Biochemist: This site on a Sphingomonas Rap1a immunity protein domain-containing protein mixes greasy helical side chains with charges and exposed backbone. How does an antibody cover the first without stranding the others?

The target: MSVGTFLTRADALKAQGIGAMLSPEFAALRDEAKAATRQLRAEDEARRAAGKRPIACVPEGSSVGIMKMLDGLNALSPAEKKQPLKDGYARVLAKRYPCG

The starting antibody Fv: VH: EVQLLESGGGLVQPGGSLRLSCAASGFLIRSFLMAWVRQAPGKGLEWVSLLSPDEDLIYYADSVKGRFTISRDNSKNTLFLQMNRLRVEDTAVYFCVRLIVTPTSLKQLWGRGTLVTVSS VL: DIQMTQSPSTLSASVGDRVTMTCRASQTVGTKLAWYQQKPGKAPKLLIYQASTLQSGIPSRFSGSGSGTEFTLTISSLQPDDVATYYCQQNYKGATFGLGTKVEIK

Predicted complex (target, then binder):
């Protein structure tokens, strides 16, 4: 799913308020976000094992909420919003948790 | 054996404060959506507040916004509702609720409730 | 603000009867409608969500139908254990409960 599609679905759920939290659609969107985060952590673990620069330096045990990620994703350019959600997450996390 | 147990209810005068506690056993509250729901005599049920696992999503009913605060203490595995500037219309049984929401299911665990009475 | 109106307020029926109660929303809620059962002195229990999806562990004699503004909870054969108050709740915009239908046995 693209960053743009994710943002459109997230905006629709935000309009429902607490009603969204009681809905399977919210759970599906949350699971997409968690999958993107897990994929980036696995990629950075592989990069470090190969002696390569990681994409982001997220502190161990750090929790990055979906709302803070939405803020970062909304700030991406129109071109960046056409990219896969994982790539949008990578850009937001690299900015928020730079490696040096 | 998974349970929620509310406490801290009682009689309080208008303008007063109370803190409700919800002790969880059999699971870690930090991993779940947690909520407070109240039931007033003759008015039915109302979702009062909700707290997400990462505390990134916090909701309050308009009727309590600015007066009530939801929080948790992970070391005590306990959810709280701080209720300030209480009004007679806040009189209700307050339930603690754990929510599990997946793309294919919606599961709820409710506590027994604790009674709050606001009266002069 | 979406108001939920339930009818009847009280319903009396015999064991084995088919029981139907209704819930009306002040504006469309699509299928974002849940039904809860509450027995005296107990917490509410979720029966049905998304208008018609039966919660795990709930007897198949319970069913829900409807969309938009009109919803129905049906008990196909009333049992003594079904004496309770039944609440509907929309979750399309916010989350609002009706005032309930009390079911009694004659």
């Amino acid at each position: 799913m693209s960053v743009g599609t994710f943002l459109t679905r997230a905006d629709a759920l935000k309009a429902q308020g607490i009603g969204a939290m009681l809905s399977p659609e919210f759970a599906a969107l949350r699971d997409e976000a968690k999958a993107a985060t897990r994929q980036l952590r696995a990629e950075d673990e592989a990069r470090r094992a190969a002696g390569k620069r990681p994409i982001a330096c997220v502190p161990e045990g750090s929790s990055v909420g979906i709302m803070k990620m939405l803020d970062g994703l909304n700030a991406l350019s129109p071109a960046e919003k056409k990219q896969p959600l994982k790539d949008g997450y990578a850009r937001v996390l690299a900015k928020r948790y730079p490696c040096g | 054996e998974v349970q929620l147990l509310e406490s801290g209810g009682g009689l309080v005068q208008p303008g007063g404060s109370l803190r409700l506690s919800c002790a969880a056993s059999g699971f870690l509250i930090r991993s779940f959506l947690m909520a407070w729901v109240r039931q007033a005599p003759g008015k039915g049920l109302e979702w009062v507040s909700l707290l997400s696992p990462d505390e990134d999503l916090i909701y309050y009913a308009d009727s309590v916004k600015g007066r009530f605060t939801i929080s948790r203490d992970n070391s005590k595995n306990t959810l709280f509702l701080q209720m300030n500037r209480l009004r007679v219309e806040d009189t209700a049984v307050y339930f603690c609720v754990r929510l599990i929401v997946t793309p294919t299911s919606l599961k709820q665990l409710w506590g027994r409730g604790t009674l709050v009475t606001v009266s002069s | 603000d979406i108001q939920m109106t339930q009818s009847p307020s009280t319903l009396s029926a015999s064991v084995g009867d088919r029981v139907t109660m209704t819930c009306r929303a002040s504006q469309t809620v699509g299928t974002k409608l849940a039904w809860y059962q509450q027995k005296p002195g107990k917490a509410p229990k979720l029966l049905i969500y998304q208008a018609s999806t039966l919660q795990s562990g709930i007897p198949s004699r319970f069913s829900g139908s409807g969309s938009g503004t009109e919803f129905t909870l049906t008990i196909s054969s009333l049992q003594p254990d079904d004496v309770a108050t039944y609440y509907c709740q929309q979750n399309y915009k916010g989350a609002t409960f009706g005032l309930g239908t009390k079911v009694e046995i004659k």

Structural biologist: We can ask that of the models. Every structure and outcome here is computed, with no experiment behind it. Numbering is sequential along each chain. HC and LC mark the antibody's heavy and light chains, and unmarked residues are the target's. Each candidate is built on and compared with the reference, the best design so far.

Biochemist: What would you anticipate from HC Y59F and P103I with LC N91H?

Structural biologist: A predicted improvement, making this the reference. In CDR-L3, LC His91 keeps the asparagine's hydrogen bond to the Gly19 backbone and adds one to Ser23, plausibly because its polar ring reaches further. HC Phe59 and Ile103 keep their predecessors' partners. No mutation can be credited alone.

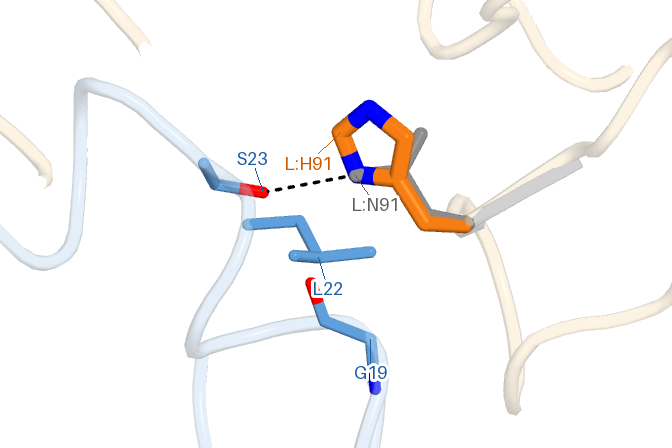
LC N91H beside Gly19, Leu22 and Ser23, with the old side chain gray, the new one orange and target residues blue. Here and below, any dashes link polar atoms that lie close in one sampled model; the text follows the consensus of the predictions, so the two can differ.

Biochemist: Do HC L33D, F59Y and V101N with LC Y92A make it stick better?

Structural biologist: Yes, predicted binding improves, and these carry forward. In CDR-H1, HC Asp33 trades packing on Phe26 for a salt bridge with Arg30. In CDR-H3, HC Asn101 bonds to the Met21 and Ser23 backbone, replacing valine's backbone bond to Arg30. The restored HC Tyr59 bonds to the Gly17 backbone, while LC 92 remains peripheral. Better polar pairing probably helps.

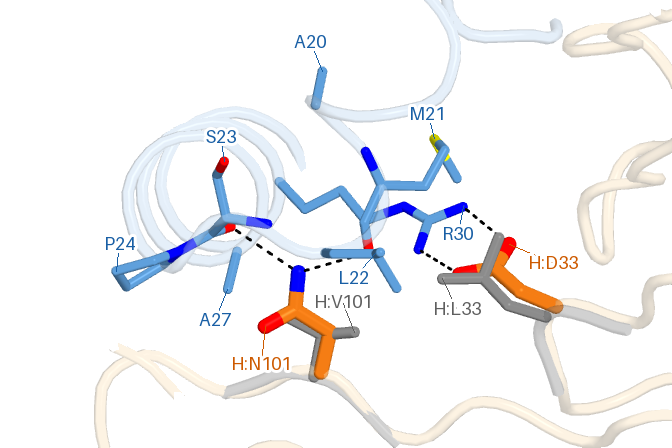
HC V101N and L33D with Met21, Ser23 and Arg30.

Biochemist: What is the expected affinity change for HC L50A, N101Y and L106F with LC K32Q?

Structural biologist: A predicted decrease. HC Tyr101 lies against Met21 and Leu22 without asparagine's backbone bonds, and neutral LC Gln32 loses the Glu25 salt bridge. HC Phe106 contacts Pro24 instead of Leu22, while HC Ala50 keeps its partners. Added aromatic surface apparently cannot replace the polar links.

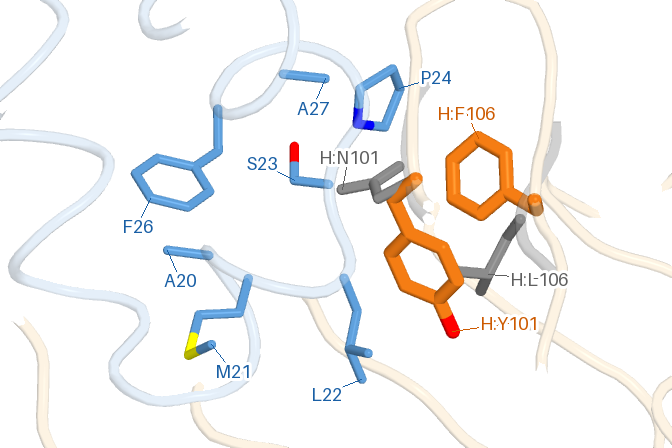
HC N101Y and L106F with Met21, Leu22 and Pro24.

Biochemist: How should HC M34I, P53Y, L57I and Q108I affect binding?

Structural biologist: The models show an improvement, so this becomes the reference. In CDR-H2, proline only grazed Arg30, whereas HC Tyr53 packs against it and hydrogen-bonds to Ser63. The HC Asp54 backbone also gains a bond to Lys68. HC Ile57 keeps Met21, Phe26 and Met67 but releases Ile66. HC Ile34 and Ile108 make no lasting contact, so tyrosine is the likeliest contributor, though it isn't isolated.

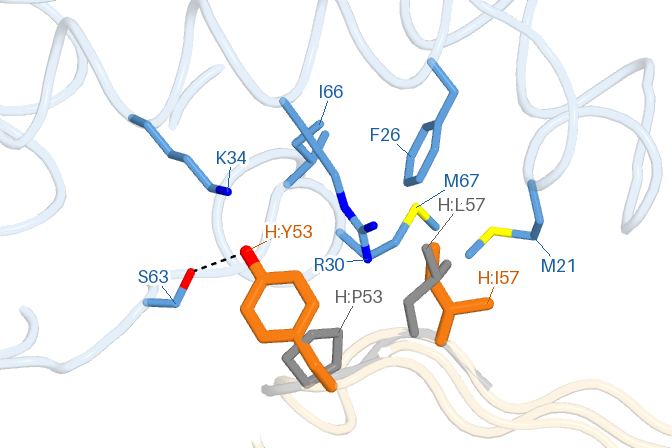
HC L57I and P53Y with Phe26, Arg30, Ser63 and Met67.

Biochemist: Is the grip tighter with HC L50N, D54E and T102D plus LC K93E?

Structural biologist: No, predicted binding is far worse, and the pose shifts. Polar HC Asn50 gives up leucine's packing on Ile18 and Met21. HC Glu54 rests against Lys68 without the backbone bond, and HC Asp56 loses its bonds to the Ile66 and Met67 backbone. HC Asp102 meets Ser63, and LC Glu93 has no steady partner.

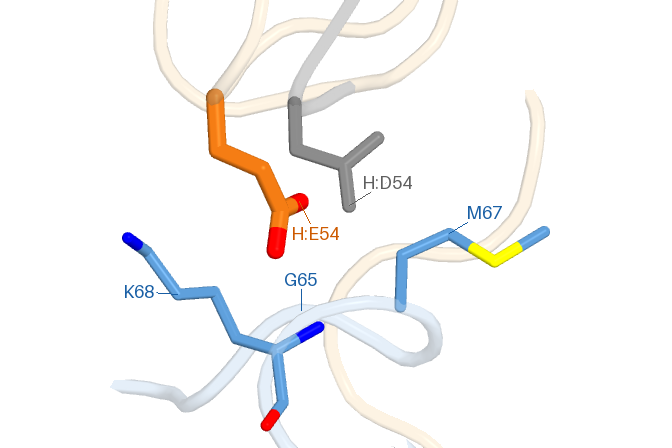
HC D54E near Gly65, Met67 and Lys68, with the old binder laid onto the new pose.

Biochemist: What happens to affinity with HC Y53L, L99W and N101G?

Structural biologist: A large predicted decrease. HC Leu53 still covers Arg30 but has no hydroxyl for Ser63, and HC Gly101 has no side chain to bond to the Met21 and Ser23 backbone. In CDR-H3, HC Trp99 adds Met21 to its Leu22 contact, which seems poor compensation.

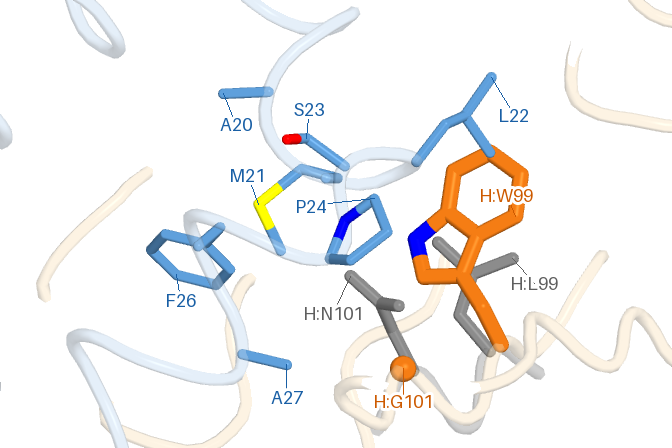
HC N101G and L99W with Met21, Leu22 and Ser23.

Biochemist: What outcome would you expect from HC D33N, Y53P and I103P?

Structural biologist: A decline in modelled binding. HC Asn33 still meets Met21 but lacks the charge for the Arg30 salt bridge, and HC Pro53 abandons Arg30 and Ser63. HC Pro103 covers Ala27 and Ala28 as isoleucine does, so I suspect the other mutations.

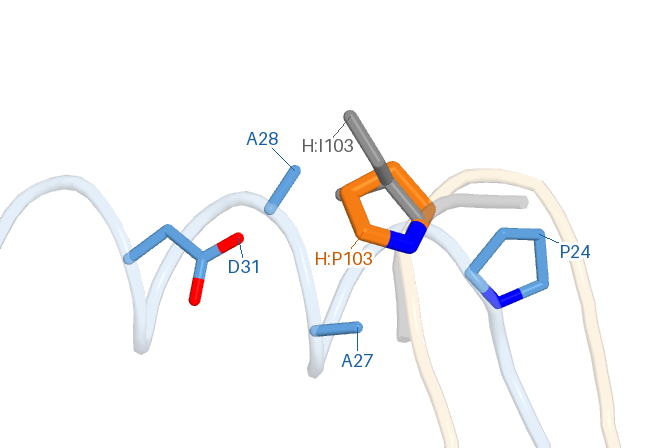
HC I103P beside Ala27 and Ala28.

Biochemist: Does it hold better with HC D56T and L99F plus LC H91Y and K93I?

Structural biologist: No, predicted binding is worse. The HC Asp56 carboxylate suits the backbone from Ile66 to Lys68, whereas threonine merely packs there. LC Tyr91 likewise loses histidine's bonds to Gly19 and Ser23. HC Phe99 adds contact with Met21, and LC 93 stays marginal.

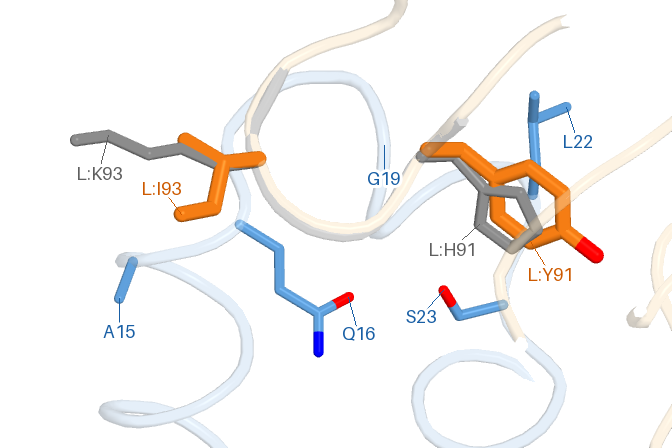
LC H91Y and K93I with Gln16, Gly19, Leu22 and Ser23.

Biochemist: Which way does affinity move with HC S52Y, I57M and L99I plus LC Q50L?

Structural biologist: Sharply down in the prediction, with a shifted pose. Serine hardly touched the target, but HC Tyr52 meets Phe26, Arg30 and the Met21 backbone. Meanwhile HC Asp33, Leu50 and the new Met57 lose their packing on Met21, so the ring may displace its neighbours. HC Ile99 keeps Leu22, and LC Leu50 leaves Pro24.

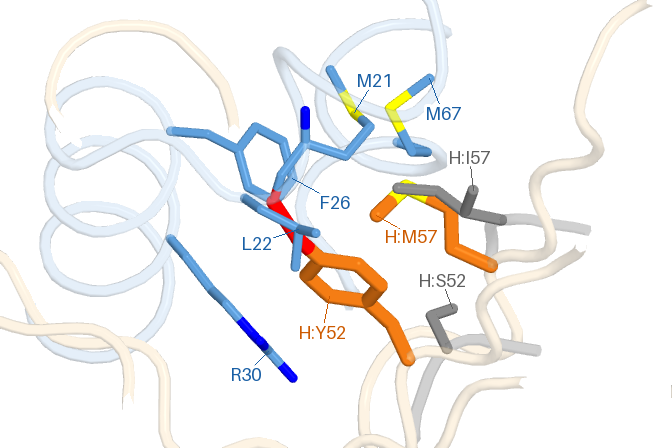
HC I57M and S52Y with Met21, Phe26, Arg30 and Met67.

Biochemist: What do you anticipate for HC D54N and L99G with LC K32S and G94A?

Structural biologist: A large predicted decline, with no reliable placement on the target, so new contacts can't be read. The mutations remove the leucine against Leu22 and the lysine paired with Glu25. They also alter HC Asp54 and LC Gly94, whose backbones bond to the target. A methyl at LC 94 might crowd Gln16 and Gly19, but that is conjecture.

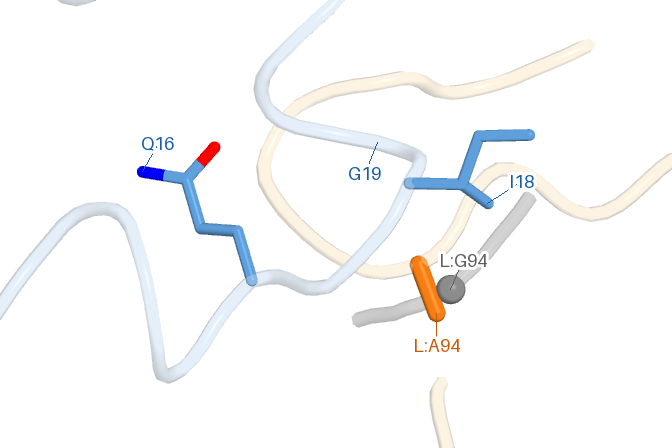
LC G94A near Gln16, Ile18 and Gly19, with the variant laid onto the earlier design's pose.

Biochemist: Do HC D33F, D56E and N101D with LC Q89N strengthen binding?

Structural biologist: No, it is predicted to be far weaker, and the pose is again too uncertain to interpret. Chemically, phenylalanine cannot form a salt bridge with Arg30, glutamate lengthens a carboxylate that fitted the backbone around Met67, and aspartate lacks asparagine's hydrogen-bond donor. LC Gln89 only brushed Leu22.

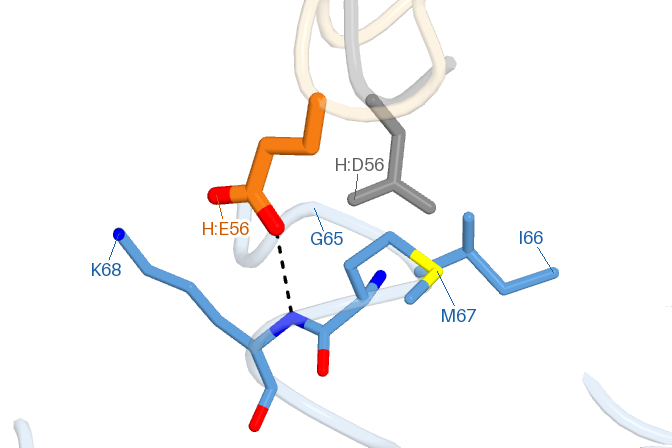
HC D56E near Gly65, Ile66, Met67 and Lys68.

Biochemist: What affinity change is expected from HC S52I, Y53Q and D54E?

Structural biologist: A large computed decrease. HC Ile52 gains packing on Met21 and Phe26, but HC Gln53 only skims Arg30 and Lys34, and HC Glu54 loses the backbone bond to Lys68. As with tyrosine, extra bulk at HC 52 may unsettle the loop.

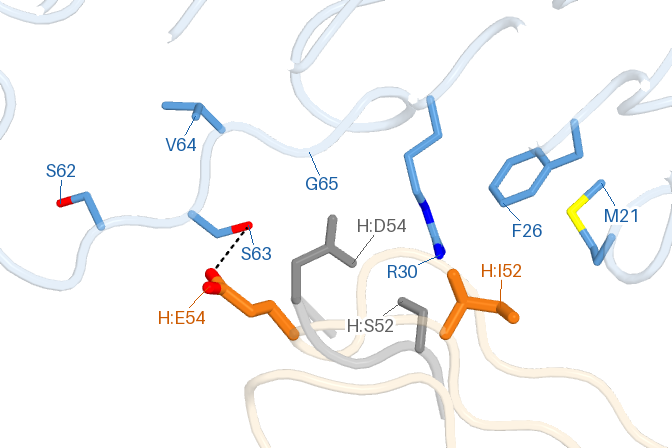
HC D54E and S52I with Met21, Phe26 and Ser63.

Biochemist: How would HC L50N, D56E, Y59V and N101L fare?

Structural biologist: Predicted binding declines steeply. HC Leu101 spreads across Leu22, Ser23, Phe26 and Ala27 but forfeits asparagine's hydrogen bonds. HC Glu56 loses the backbone bonds despite keeping the charge, suggesting that length matters. HC Asn50 bonds to the Ile18 backbone and HC Val59 adds Met21, but the salt bridge from LC Lys32 to Glu25 disappears.

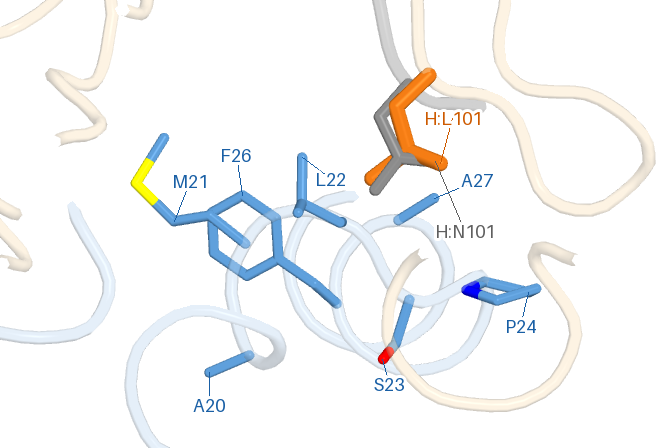
HC N101L with Leu22, Ser23, Phe26 and Ala27.

Biochemist: Does it stick better with HC Y53G and L99K plus LC G94E?

Structural biologist: No, far worse in the models. HC Gly53 loses Arg30 and Ser63, and LC Glu94 loses glycine's backbone pairing with Gln16 and Gly19. HC Lys99 bonds to the Met21 backbone while HC Asn101 lets go of it, and a charge beside greasy Leu22 is probably costly.

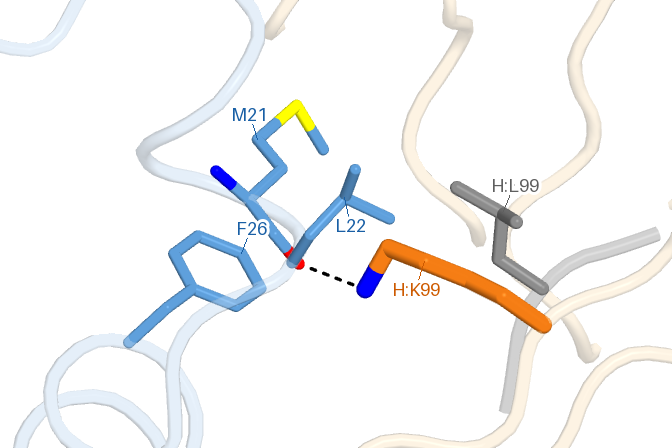
HC L99K with Met21, Leu22 and Phe26.

Biochemist: And the affinity change for HC L50F, Y53T and I57V?

Structural biologist: A large predicted drop, and the pose moves. HC Phe50 adds Leu22 to leucine's partners, but the shorter HC Val57 keeps only Met67, losing Met21 and Phe26. HC Thr53 has a hydroxyl yet apparently lacks the reach for Ser63.

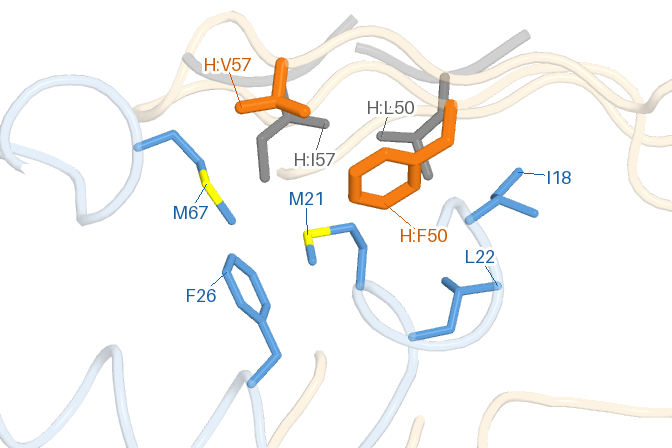
HC L50F and I57V with Ile18, Met21, Leu22, Phe26 and Met67.

Biochemist: What would you anticipate from HC Y53P, N101V and I103P?

Structural biologist: A predicted decline. All are returns to starting residues. HC Pro53 loses Ser63 and scarcely reaches Arg30, while HC Val101 packs on Leu22 and Ala27 without asparagine's backbone bonds. HC Pro103 again keeps Ala27 and Ala28.

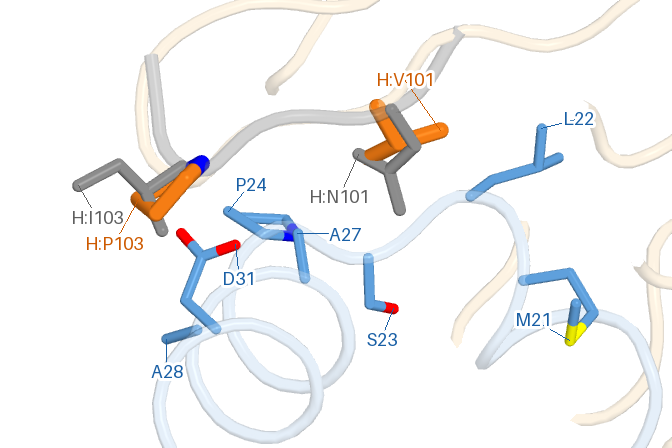
HC N101V and I103P with Leu22, Ala27 and Ala28.

Biochemist: Which design comes out best overall?

Structural biologist: The fourth candidate, with a confidently modelled interface and far better predicted binding than the start. It carries HC L33D, M34I, P53Y, L57I, V101N, P103I and Q108I, plus LC N91H and Y92A.

Its sequence: VH: EVQLLESGGGLVQPGGSLRLSCAASGFLIRSFDIAWVRQAPGKGLEWVSLLSYDEDIIYYADSVKGRFTISRDNSKNTLFLQMNRLRVEDTAVYFCVRLINTITSLKILWGRGTLVTVSS VL: DIQMTQSPSTLSASVGDRVTMTCRASQTVGTKLAWYQQKPGKAPKLLIYQASTLQSGIPSRFSGSGSGTEFTLTISSLQPDDVATYYCQQHAKGATFGLGTKVEIK

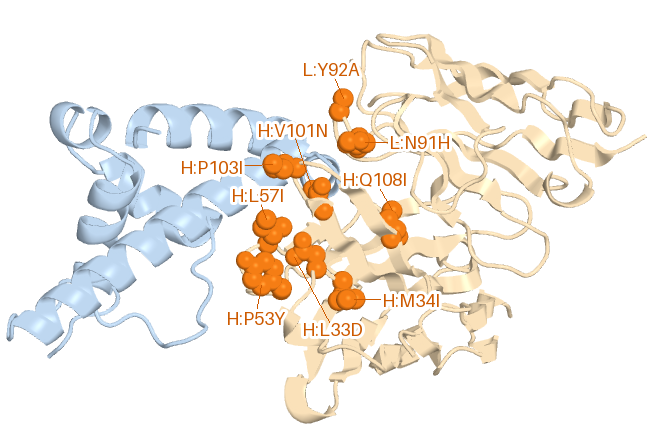
The whole final complex, with the target pale blue, the binder pale orange and side chains that differ from the start as orange spheres.

Biochemist: So what does this target want from a binder?

Structural biologist: The predictions favor a hydrophobic centre with closely fitted polar partners. HC Trp47, Leu50, Ile57, Leu99 and Leu106 cover Ile18, Met21, Leu22, Phe26 and Met67. HC Asp33 and LC Lys32 supply opposite charges for Arg30 and Glu25, and HC Tyr53 spans Arg30 and Ser63. Exposed target backbone is met by a short carboxylate at HC 56, an amide at HC 101, histidine at LC 91 and glycine at LC 94.

They disfavor trading those hydrogen bonds for bulk, lengthening HC Asp54 or Asp56, enlarging HC Ser52, and putting polar side chains at HC 50 or 99. Since the mutations always come in groups, each preference remains an inference.